# Engineering an antibody Fv against BH1601

The target was the BH1601 protein.

Target sequence: MGQVQATTELFQWLNEQTDLTSYQIDLVDGFVFMLKKIKHHGHIRLTAPDTIHPRFWKCHDRTFGYRLMKGNRRRPAHLYKFYFDVAKVEGLLHIHKQSVSLSDKGFQFLTYSKEIQLDRLCHHIWM

Starting Fv, numbered sequentially along each chain: VH: EVQLVQSGAEVKKPGASVKVSCKASGYDFIVSNIHWVRQAPGQGLEWIGGILLALGMAKYRQKFQGRVTMTADTSTSTVYMELSSLRSEDTAVYYCARNDLVVGSDGLIRGFDVWGQGTLVTVSS VL: DVQVTQSPSSLSASVGDRVTITCRSSQSLLYDNGKSLLSWYLHKPGKAPQLLIYEASKRASGVPDRFSGSGSGTDFTLTISSLQPEDFATYYCMQSYSPLRTFGQGTKVEIK

Co-folded model of the target and the binder:
């Protein structure tokens, strides 16, 4: 069952960023921020299979200056779905019926350098 | 129709550099990776490196690290491969190839589905 | 590094023969979508390589039915069910599980 499918909208959004080096850091920081929030809360509620509550992602929008969850969106935007899919495939999450928590691999991932974190995240686009 | 068109043949002396271009047309350039593959006389296909166009990120085979640079110009839909400190064993036909990143009507093709016509680079004294 | 090794290095065959080429990977190429990230290419001198098979078993658009791929994980096979005159070429497998792609050494299919 395929878990990571990047979309046209994701690549178009990435291409719209004008400073690719600075954006690569922001891309990783957003992914790490997701994992750190899950770590901090212990468990994060799912509203549907593999779907974190929209309020979680609205916090990302505020933190990073994005507008991806605008308009009472119930499903995660392209970037946030990509983040969750990668975390799942890399085994960084324990997924329960109604919640997710950080796995041991997730804790370990947070100790890696940004260069390694970026490589792991982008591996799923290279394929 | 999807095409990759490469620049013409080059003759170089040892120690020089060569820059080969690969112009894409007929599709959304940014939603692909472009890879470079060469074949020296009597040898098999050898992957050199690739560039993830949406992020401007390149990866290279270790044996070429430090001698190869891959860049892109999004405004002209063109990828460049520059190989420096040329040696006679760098004589080869160089190909660019597309790895499409988005799901089409045939699903996601995880391979090099479109190739340039090839560029002969000859390194001789 | 992920290595792939082809067998045989070359073979001689006649038009109409069934041809089988194998490719073995140093590690599993199985991705979480249930597919193995191995592709097969045909290459003739003076022409660009041509994609035949991707994800081990999926035939690329416009590739004749006589070409088929099989296998999963580490062991893969390209089969040409009835060799045609235009099929005399060198065939390569390639792994794309790693961002650092690797080609097999090639299998030259020659006319008897």
């Amino acid at each position: 069952m395929g878990q990571v499918q990047a979309t046209t909208e994701l690549f178009q959004w990435l291409n719209e960023q004008t400073d690719l080096t600075s954006y690569q850091i922001d891309l990783v920081d957003g992914f790490v921020f997701m994992l750190k929030k899950i770590k901090h809360h212990g468990h994060i509620r799912l509203t549907a299979p593999d779907t974190i509550h929209p309020r979680f992602w609205k916090c990302h929008d505020r933190t990073f200056g994005y507008r991806l969850m605008k308009g009472n969106r119930r499903r995660p935007a392209h970037l946030y779905k990509f983040y969750f899919d990668v975390a799942k495939v890399e085994g960084l999450l324990h997924i329960h019926k109604q919640s997710v928590s950080l796995s041991d691999k997730g804790f370990q991932f947070l100790t890696y350098s940004k260069e390694i974190q970026l490589d792991r995240l982008c591996h799923h686009i290279w394929m | 129709e999807v095409q990759l068109v490469q620049s013409g043949a080059e003759v170089k002396k040892p120690g020089a550099s060569v820059k080969v271009s690969c112009k894409a047309s007929g599709y959304d350039f940014i939603v692909s990776n472009i890879h470079w593959v060469r074949q020296a006389p009597g040898q098999g296909l050898e992957w050199i490196g690739g560039i993830l166009l949406a992020l401007g990120m390149a990866k290279y085979r270790q044996k070429f690290q430090g001698r190869v640079t891959m860049t892109a110009d999004t405004s002209t839909s063109t990828v460049y491969m520059e190989l420096s400190s040329l040696r006679s064993e760098d004589t080869a036909v160089y190909y660019c190839a597309r790895n499409d990143l988005v799901v089409g009507s045939d699903g996601l093709i995880r391979g090099f589905d479109v190739w340039g016509q090839g560029t002969l680079v000859t390194v001789s004294s | 590094d992920v290595q792939v090794t082809q067998s045989p290095s070359s073979l001689s065959a006649s038009v109409g023969d069934r041809v089988t080429i194998t490719c073995r990977s140093s590690q599993s190429l199985l991705y979480d979508n249930g597919k193995s990230l191995l592709s097969w290419y045909l290459h003739k001198p003076g022409k660009a390589p041509q994609l035949l098979i991707y994800e081990a078993s999926k035939r690329a658009s416009g590739v004749p039915d006589r070409f088929s791929g099989s296998g999963s994980g580490t062991d893969f096979t390209l089969t040409i069910s009835s060799l045609q005159p235009e099929d005399f070429a060198t065939y390569y497998c390639m792994q794309s599980y790693s961002p650092l792609r690797t080609f097999g050494q090639g299998t030259k299919v020659e006319i008897k």

All structures and outcomes described here were computed, and none was measured in an experiment.

## CDR-L1 and the target's N-terminus

The first design combined VH I51L with VL N33T. In simulations of the complex, it bound about as favorably as the starting Fv. Either isomer at VH 51, in CDR-H2, only grazed target W126, while the threonine in CDR-L1 packed against target G2, which the asparagine had merely brushed. The starting Fv remained the reference, the best design so far and the parent of the next.

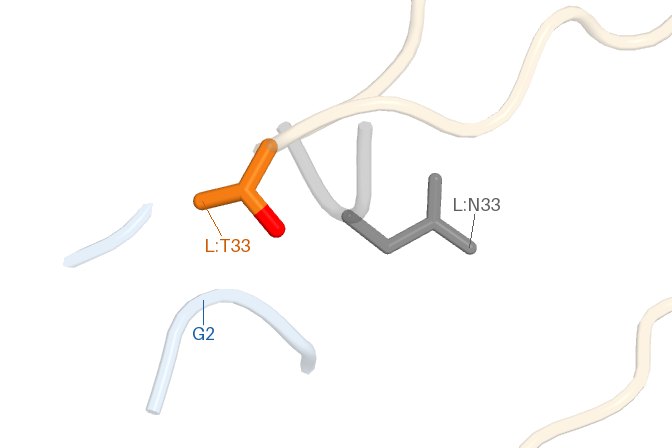
VL N33T beside target G2, with the old binder laid onto the new pose; the old side chain is gray, the new one orange and the target blue. Each close-up shows one of several predicted models, with close polar atoms joined by dashes; the text follows the consensus of the predictions, so the two can differ.

VL D32Y was predicted to improve binding. The aspartate had rested against target V89, and the tyrosine kept that contact while also reaching target H124. An aromatic ring probably suited this partly nonpolar surface better than a carboxylate, which is costly to remove from water. Packing also appeared elsewhere, including between VL Y97 and target H123. This design became the reference.

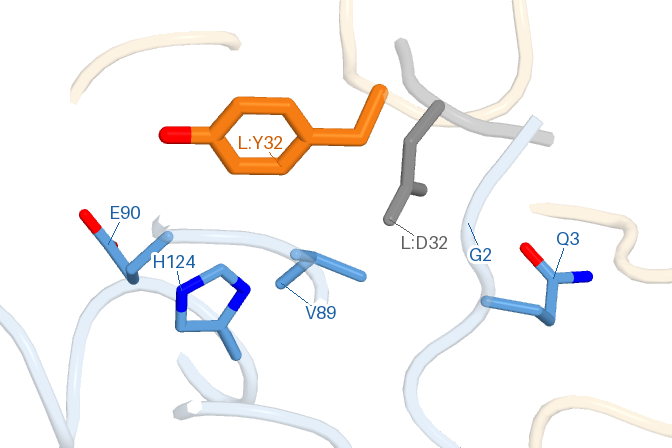
VL D32Y with target G2, V89, E90 and H124.

## The VH loops around target F11 and W126

With VH A54Y, the modelled association deteriorated sharply. The alanine, in CDR-H2, had set its methyl group against target F11, whereas the variant could not be placed reliably on the target. There was probably too little room for a tyrosine ring against this helix, and alanine was retained.

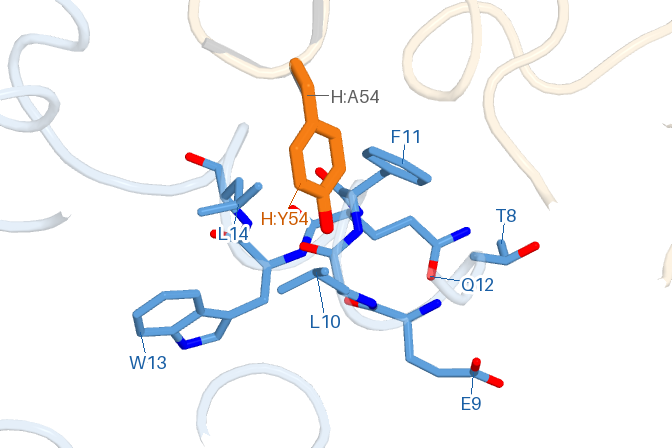
VH A54Y, laid onto the earlier design's pose, beside target residues T8 to L14.

The prediction for VH N33M was, in a word, worse. This CDR-H1 asparagine had packed against target W126 and hydrogen-bonded to the backbone of target I125 and W126. Methionine preserved only the packing, suggesting that a compact polar side chain fitted here better than a long nonpolar one. The replacement was dropped.

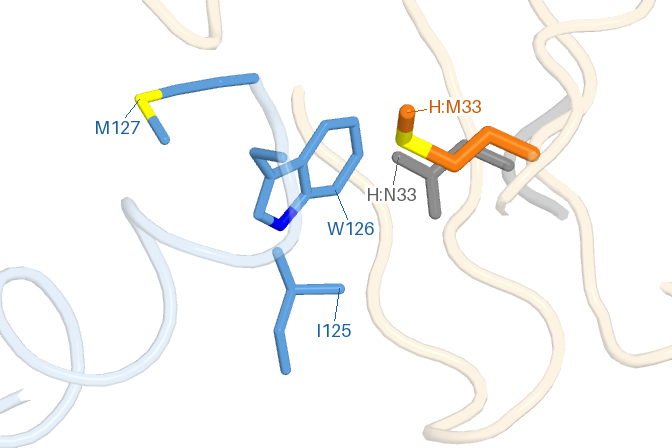
VH N33M with target I125, W126 and M127.

VH I30L/H35F left the reference as by far the better predicted binder. In CDR-H1, I30 had lain against target F11, Q12 and N15, and H35 against target W126, but the variant gave no dependable model of the complex. Altered branching at one site or the loss of a polar ring at the other could have been responsible; the pair did not separate these effects.

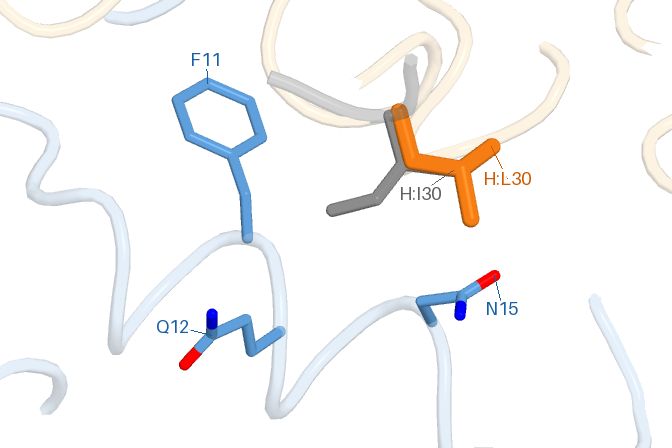
VH I30L with target F11, Q12 and N15.

## CDR-L3, CDR-H3 and the ends of the target chain

VL S96M decreased the predicted affinity and was not kept. Both serine and methionine at this CDR-L3 position made only marginal contact with target M127, so the contacts did not explain the decline.

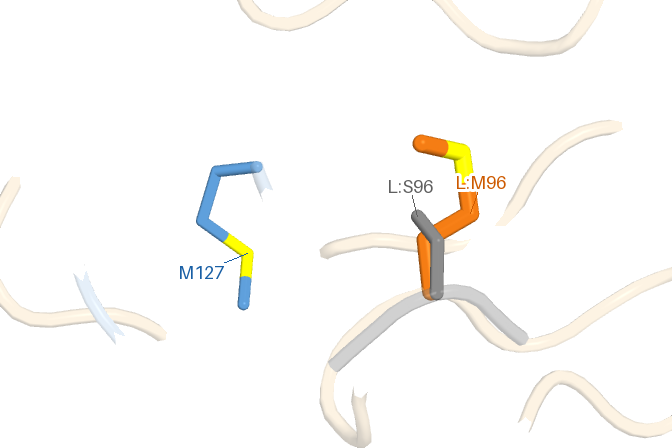
VL S96M beside target M127.

The next design joined VH N99P to VL N33R/Y97E. In simulations it bound far less favorably than the reference and was discarded. VH N99 had hydrogen-bonded to the backbone of target M127, VL N33 had skimmed the target's first three residues, and VL Y97 had met target H123 through packing and a backbone hydrogen bond. No trustworthy arrangement emerged for the variant. Proline may have distorted CDR-H3, although either new charge could also have contributed.

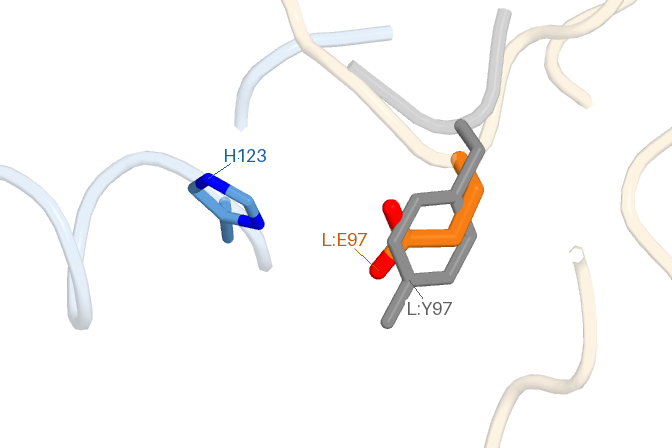
VL Y97E beside target H123.

VH G107N weakened the computed binding. The glycine, in CDR-H3, had no persistent contact with the target, and the asparagine gained only a glancing one with target Q3. Glycine allows backbone conformations that most residues disfavor, so its value may have lain in shaping the loop. It stayed in place.

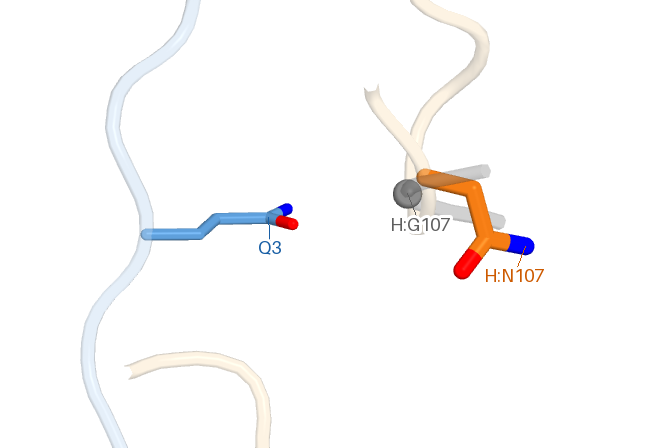
VH G107N beside target Q3.

## The surface around target H123 to M127

With VH G56A/V103E and VL Y32L, the modelled association seemed to deteriorate, and the reference stood. Leucine at VL 32 still met target V89 but lacked the tyrosine's contact with target H124. VH A56 only brushed target L20, and VH E103, like the valine before it, found no steady partner. The design thus gave up packing without an evident return, though no single replacement could be blamed.

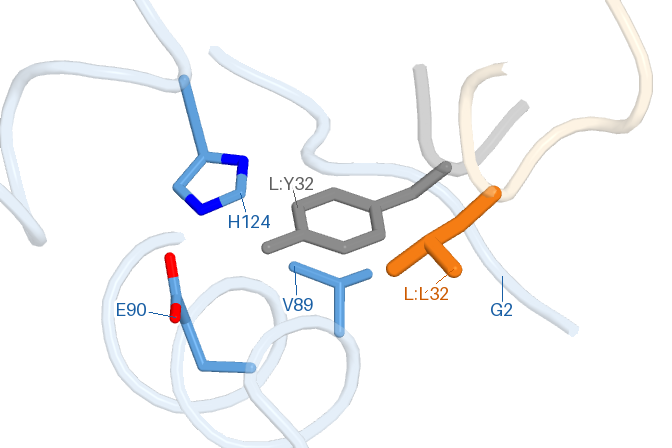
VL Y32L with target G2, V89, E90 and H124.

The computed verdict on VH H35Y was much worse. Tyrosine kept the histidine's packing against target W126 and even added a hydrogen bond to its backbone. However, VH M57 lost its packing with that tryptophan, as did VL Y97 with target H123. The larger ring probably disturbed the surrounding fit, at a cost that the new bond could not repay. Histidine was retained.

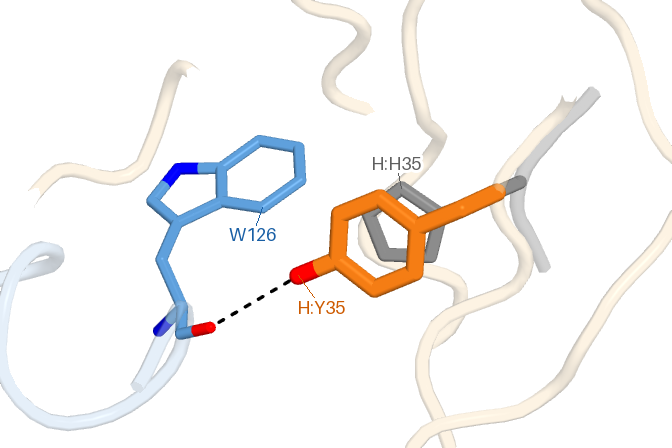
VH H35Y beside target W126.

Set against VH I109M with VL N33H/Y97Q, the reference remained the better predicted binder. Faint contacts became firmer ones, with VH M109 against target M127 and VL H33 against target M1 and Q3. VL Q97 kept the backbone hydrogen bond to target H123 but lost the packing that tyrosine had supplied. That loss may have outweighed the gains, although it was not tested alone.

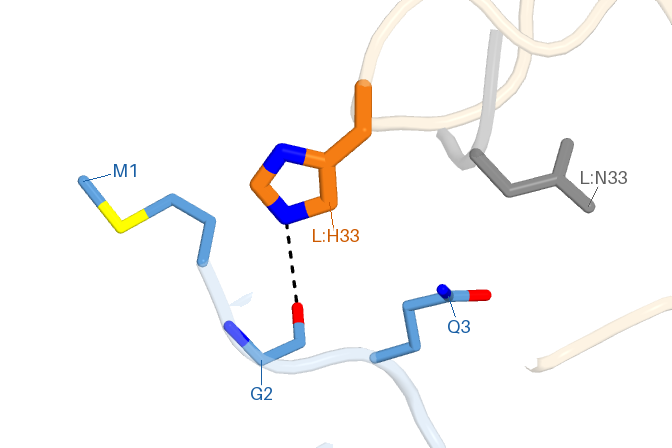
VL N33H with target M1, G2 and Q3.

For VH G56N/V103R, predicted affinity increased relative to the reference. Where valine had made no lasting contact, VH R103 hydrogen-bonded to the backbone of target V4, H124 and M127, and its own backbone paired with that of target A6. Arginine's length and multiple donors apparently let CDR-H3 bridge both ends of the target chain. VH N56 packed against target L20, which glycine had only grazed, and VL Y32 and N33 gained backbone bonds to target G2. Both replacements entered the reference, their separate contributions unresolved.

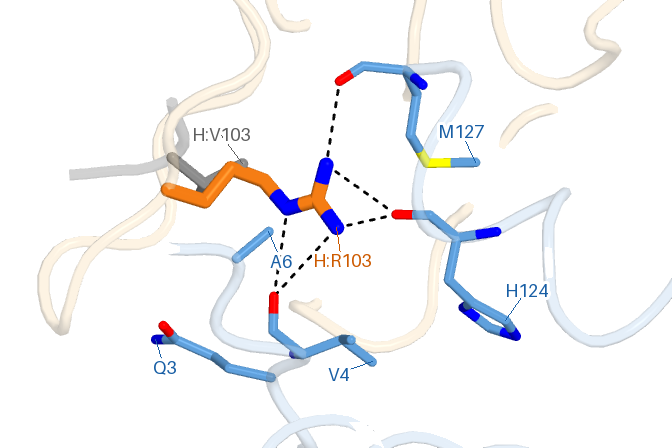
VH V103R with target V4, A6, H124 and M127.

## The bases of CDR-H2 and CDR-H3

In simulations, VH G50I/N99E bound far less favorably than the new reference. VH G50 had lightly touched target W126, and VH N99 both W126 and M127; the variant's position on the target was too uncertain to interpret. Isoleucine may have crowded the tryptophan, and glutamate would be a poor partner for nearby backbone oxygens. Neither was carried forward.

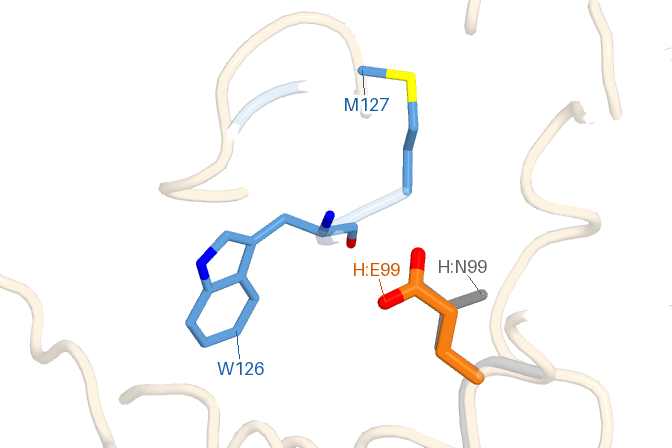
VH N99E, laid onto the earlier design's pose, with target W126 and M127.

VH G50D was predicted to weaken binding greatly. The aspartate made no stable contact of its own, and target W126 lost its packing with VH N33 and H35 as well as its hydrogen bond with VH N33. Together with the preceding design, this suggested that glycine left space the tryptophan needed. The reference was unchanged.

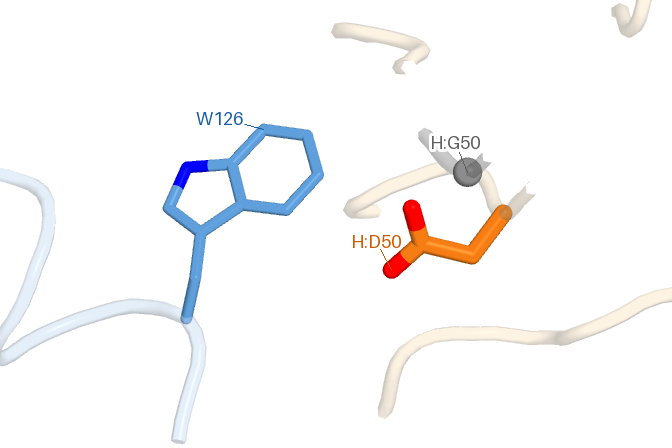
VH G50D beside target W126.

With VH N99Q, the modelled association appeared to improve. The reference asparagine scarcely reached target W126 and M127, whereas glutamine hydrogen-bonded to the M127 backbone, although VH L101 no longer packed against that residue. An extra methylene probably brought the neutral amide within reach, and unlike glutamate it could donate a hydrogen bond. This design became the reference.

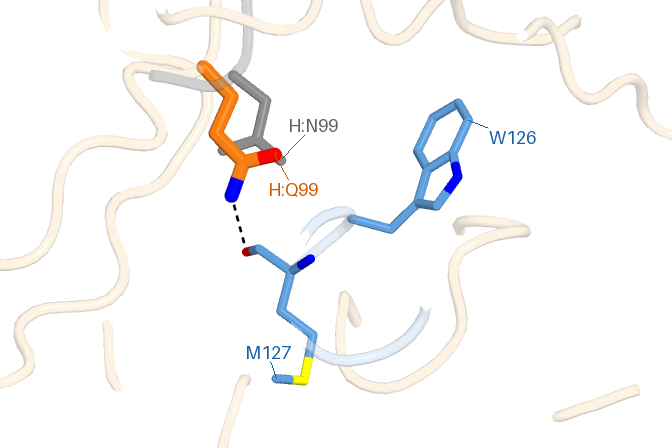
VH N99Q with target W126 and M127.

## The CDR-H1 and CDR-L1 contacts

The prediction for VH V31T/G104S with VL Y32S could be summed up as better. VH T31 preserved the valine's contacts with target T8 and F11, and VH S104, much like the glycine, only skimmed the target's N-terminal loop. VL S32 gave up target H124 but kept its contacts with target G2 and V89 and added a hydrogen bond to the G2 backbone, which a short hydroxyl side chain may have suited.

Elsewhere, VH L55, M57 and L101 gained packing against target L27, L118 and I125, respectively, while VH N33 lost its hydrogen bond to target W126. The gain could not be assigned to one replacement, and all three passed into the reference.

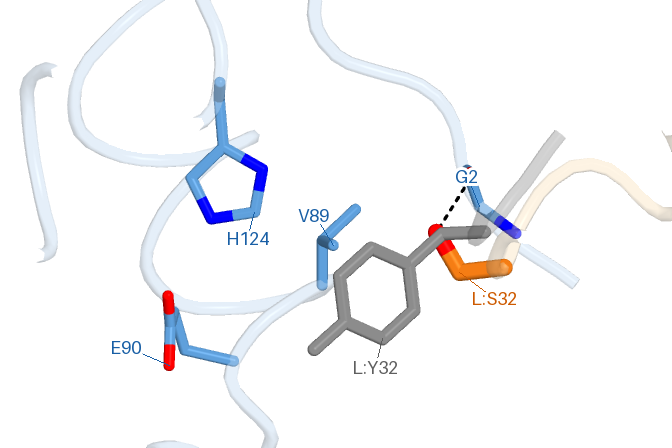
VL Y32S with target G2, V89, E90 and H124.

VH N33W left the reference as much the better binder in the predictions. The asparagine had still packed against target W126, but with tryptophan no credible complex was obtained. Since methionine had also fared poorly here, and the preceding design had improved without the asparagine's hydrogen bond, limited space was the likeliest explanation.

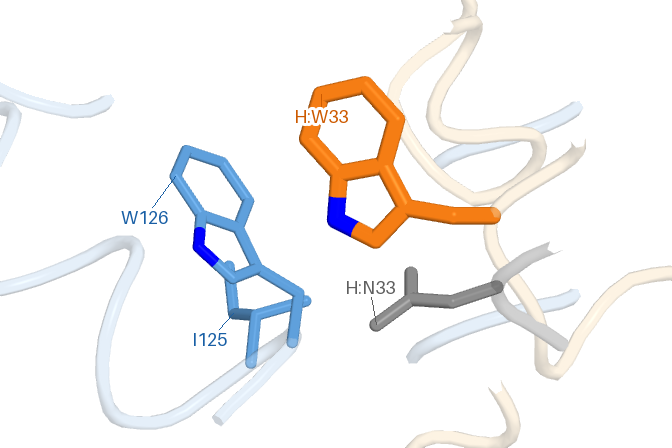
VH N33W with target I125 and W126.

## The interface as a whole

The best design overall carried VH V31T/G56N/N99Q/V103R/G104S and VL D32S. Its interface was modelled with confidence, and it was predicted to bind far better than the starting Fv.

Final sequence: VH: EVQLVQSGAEVKKPGASVKVSCKASGYDFITSNIHWVRQAPGQGLEWIGGILLALNMAKYRQKFQGRVTMTADTSTSTVYMELSSLRSEDTAVYYCARQDLVRSSDGLIRGFDVWGQGTLVTVSS VL: DVQVTQSPSSLSASVGDRVTITCRSSQSLLYSNGKSLLSWYLHKPGKAPQLLIYEASKRASGVPDRFSGSGSGTDFTLTISSLQPEDFATYYCMQSYSPLRTFGQGTKVEIK

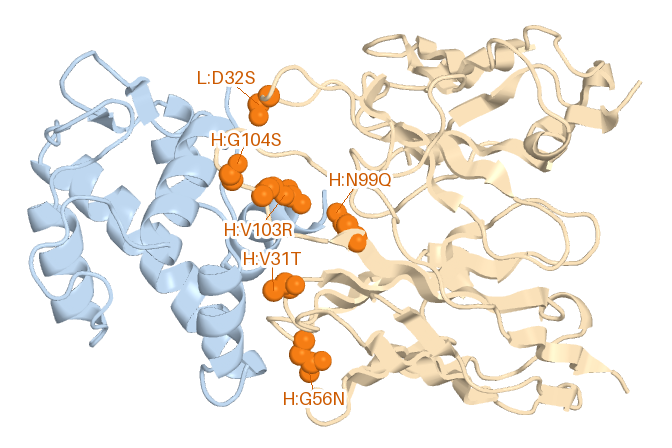
The final complex, with the target in pale blue, the binder in pale orange and the side chains that differ from the start as orange spheres.

The predictions favored a binder that closely enclosed target W126. VH N33, H35, L52 and K59 and VL P99 packed around it, while VH Q99 and VL R101 hydrogen-bonded to its backbone. Compact polar side chains were preferred at VH 33 and 35, and glycine at VH 50. A second patch, around target F11, was served by small or aliphatic side chains at VH I30, T31, A54, L101 and V102. VH L55 and M57 added nonpolar packing against the target's helices, and VH K59 formed a salt bridge with target D119.

Near the ends of the target chain, the favored designs offered hydrogen bonds to its backbone through glutamine at VH 99, arginine at VH 103 and serine at VL 32, though only the glutamine was tested alone. They also kept VL Y31 and Y97 beside target H123, H124 and M127.

The predictions argued against larger side chains at VH 33, 35, 50 and 54, and against VH G107N and VL S96M. Combinations that placed proline or glutamate at VH 99, or removed VL Y97, also fared poorly. Overall, they favored reaching available target backbone while leaving the close fit around target F11 and W126 uncrowded.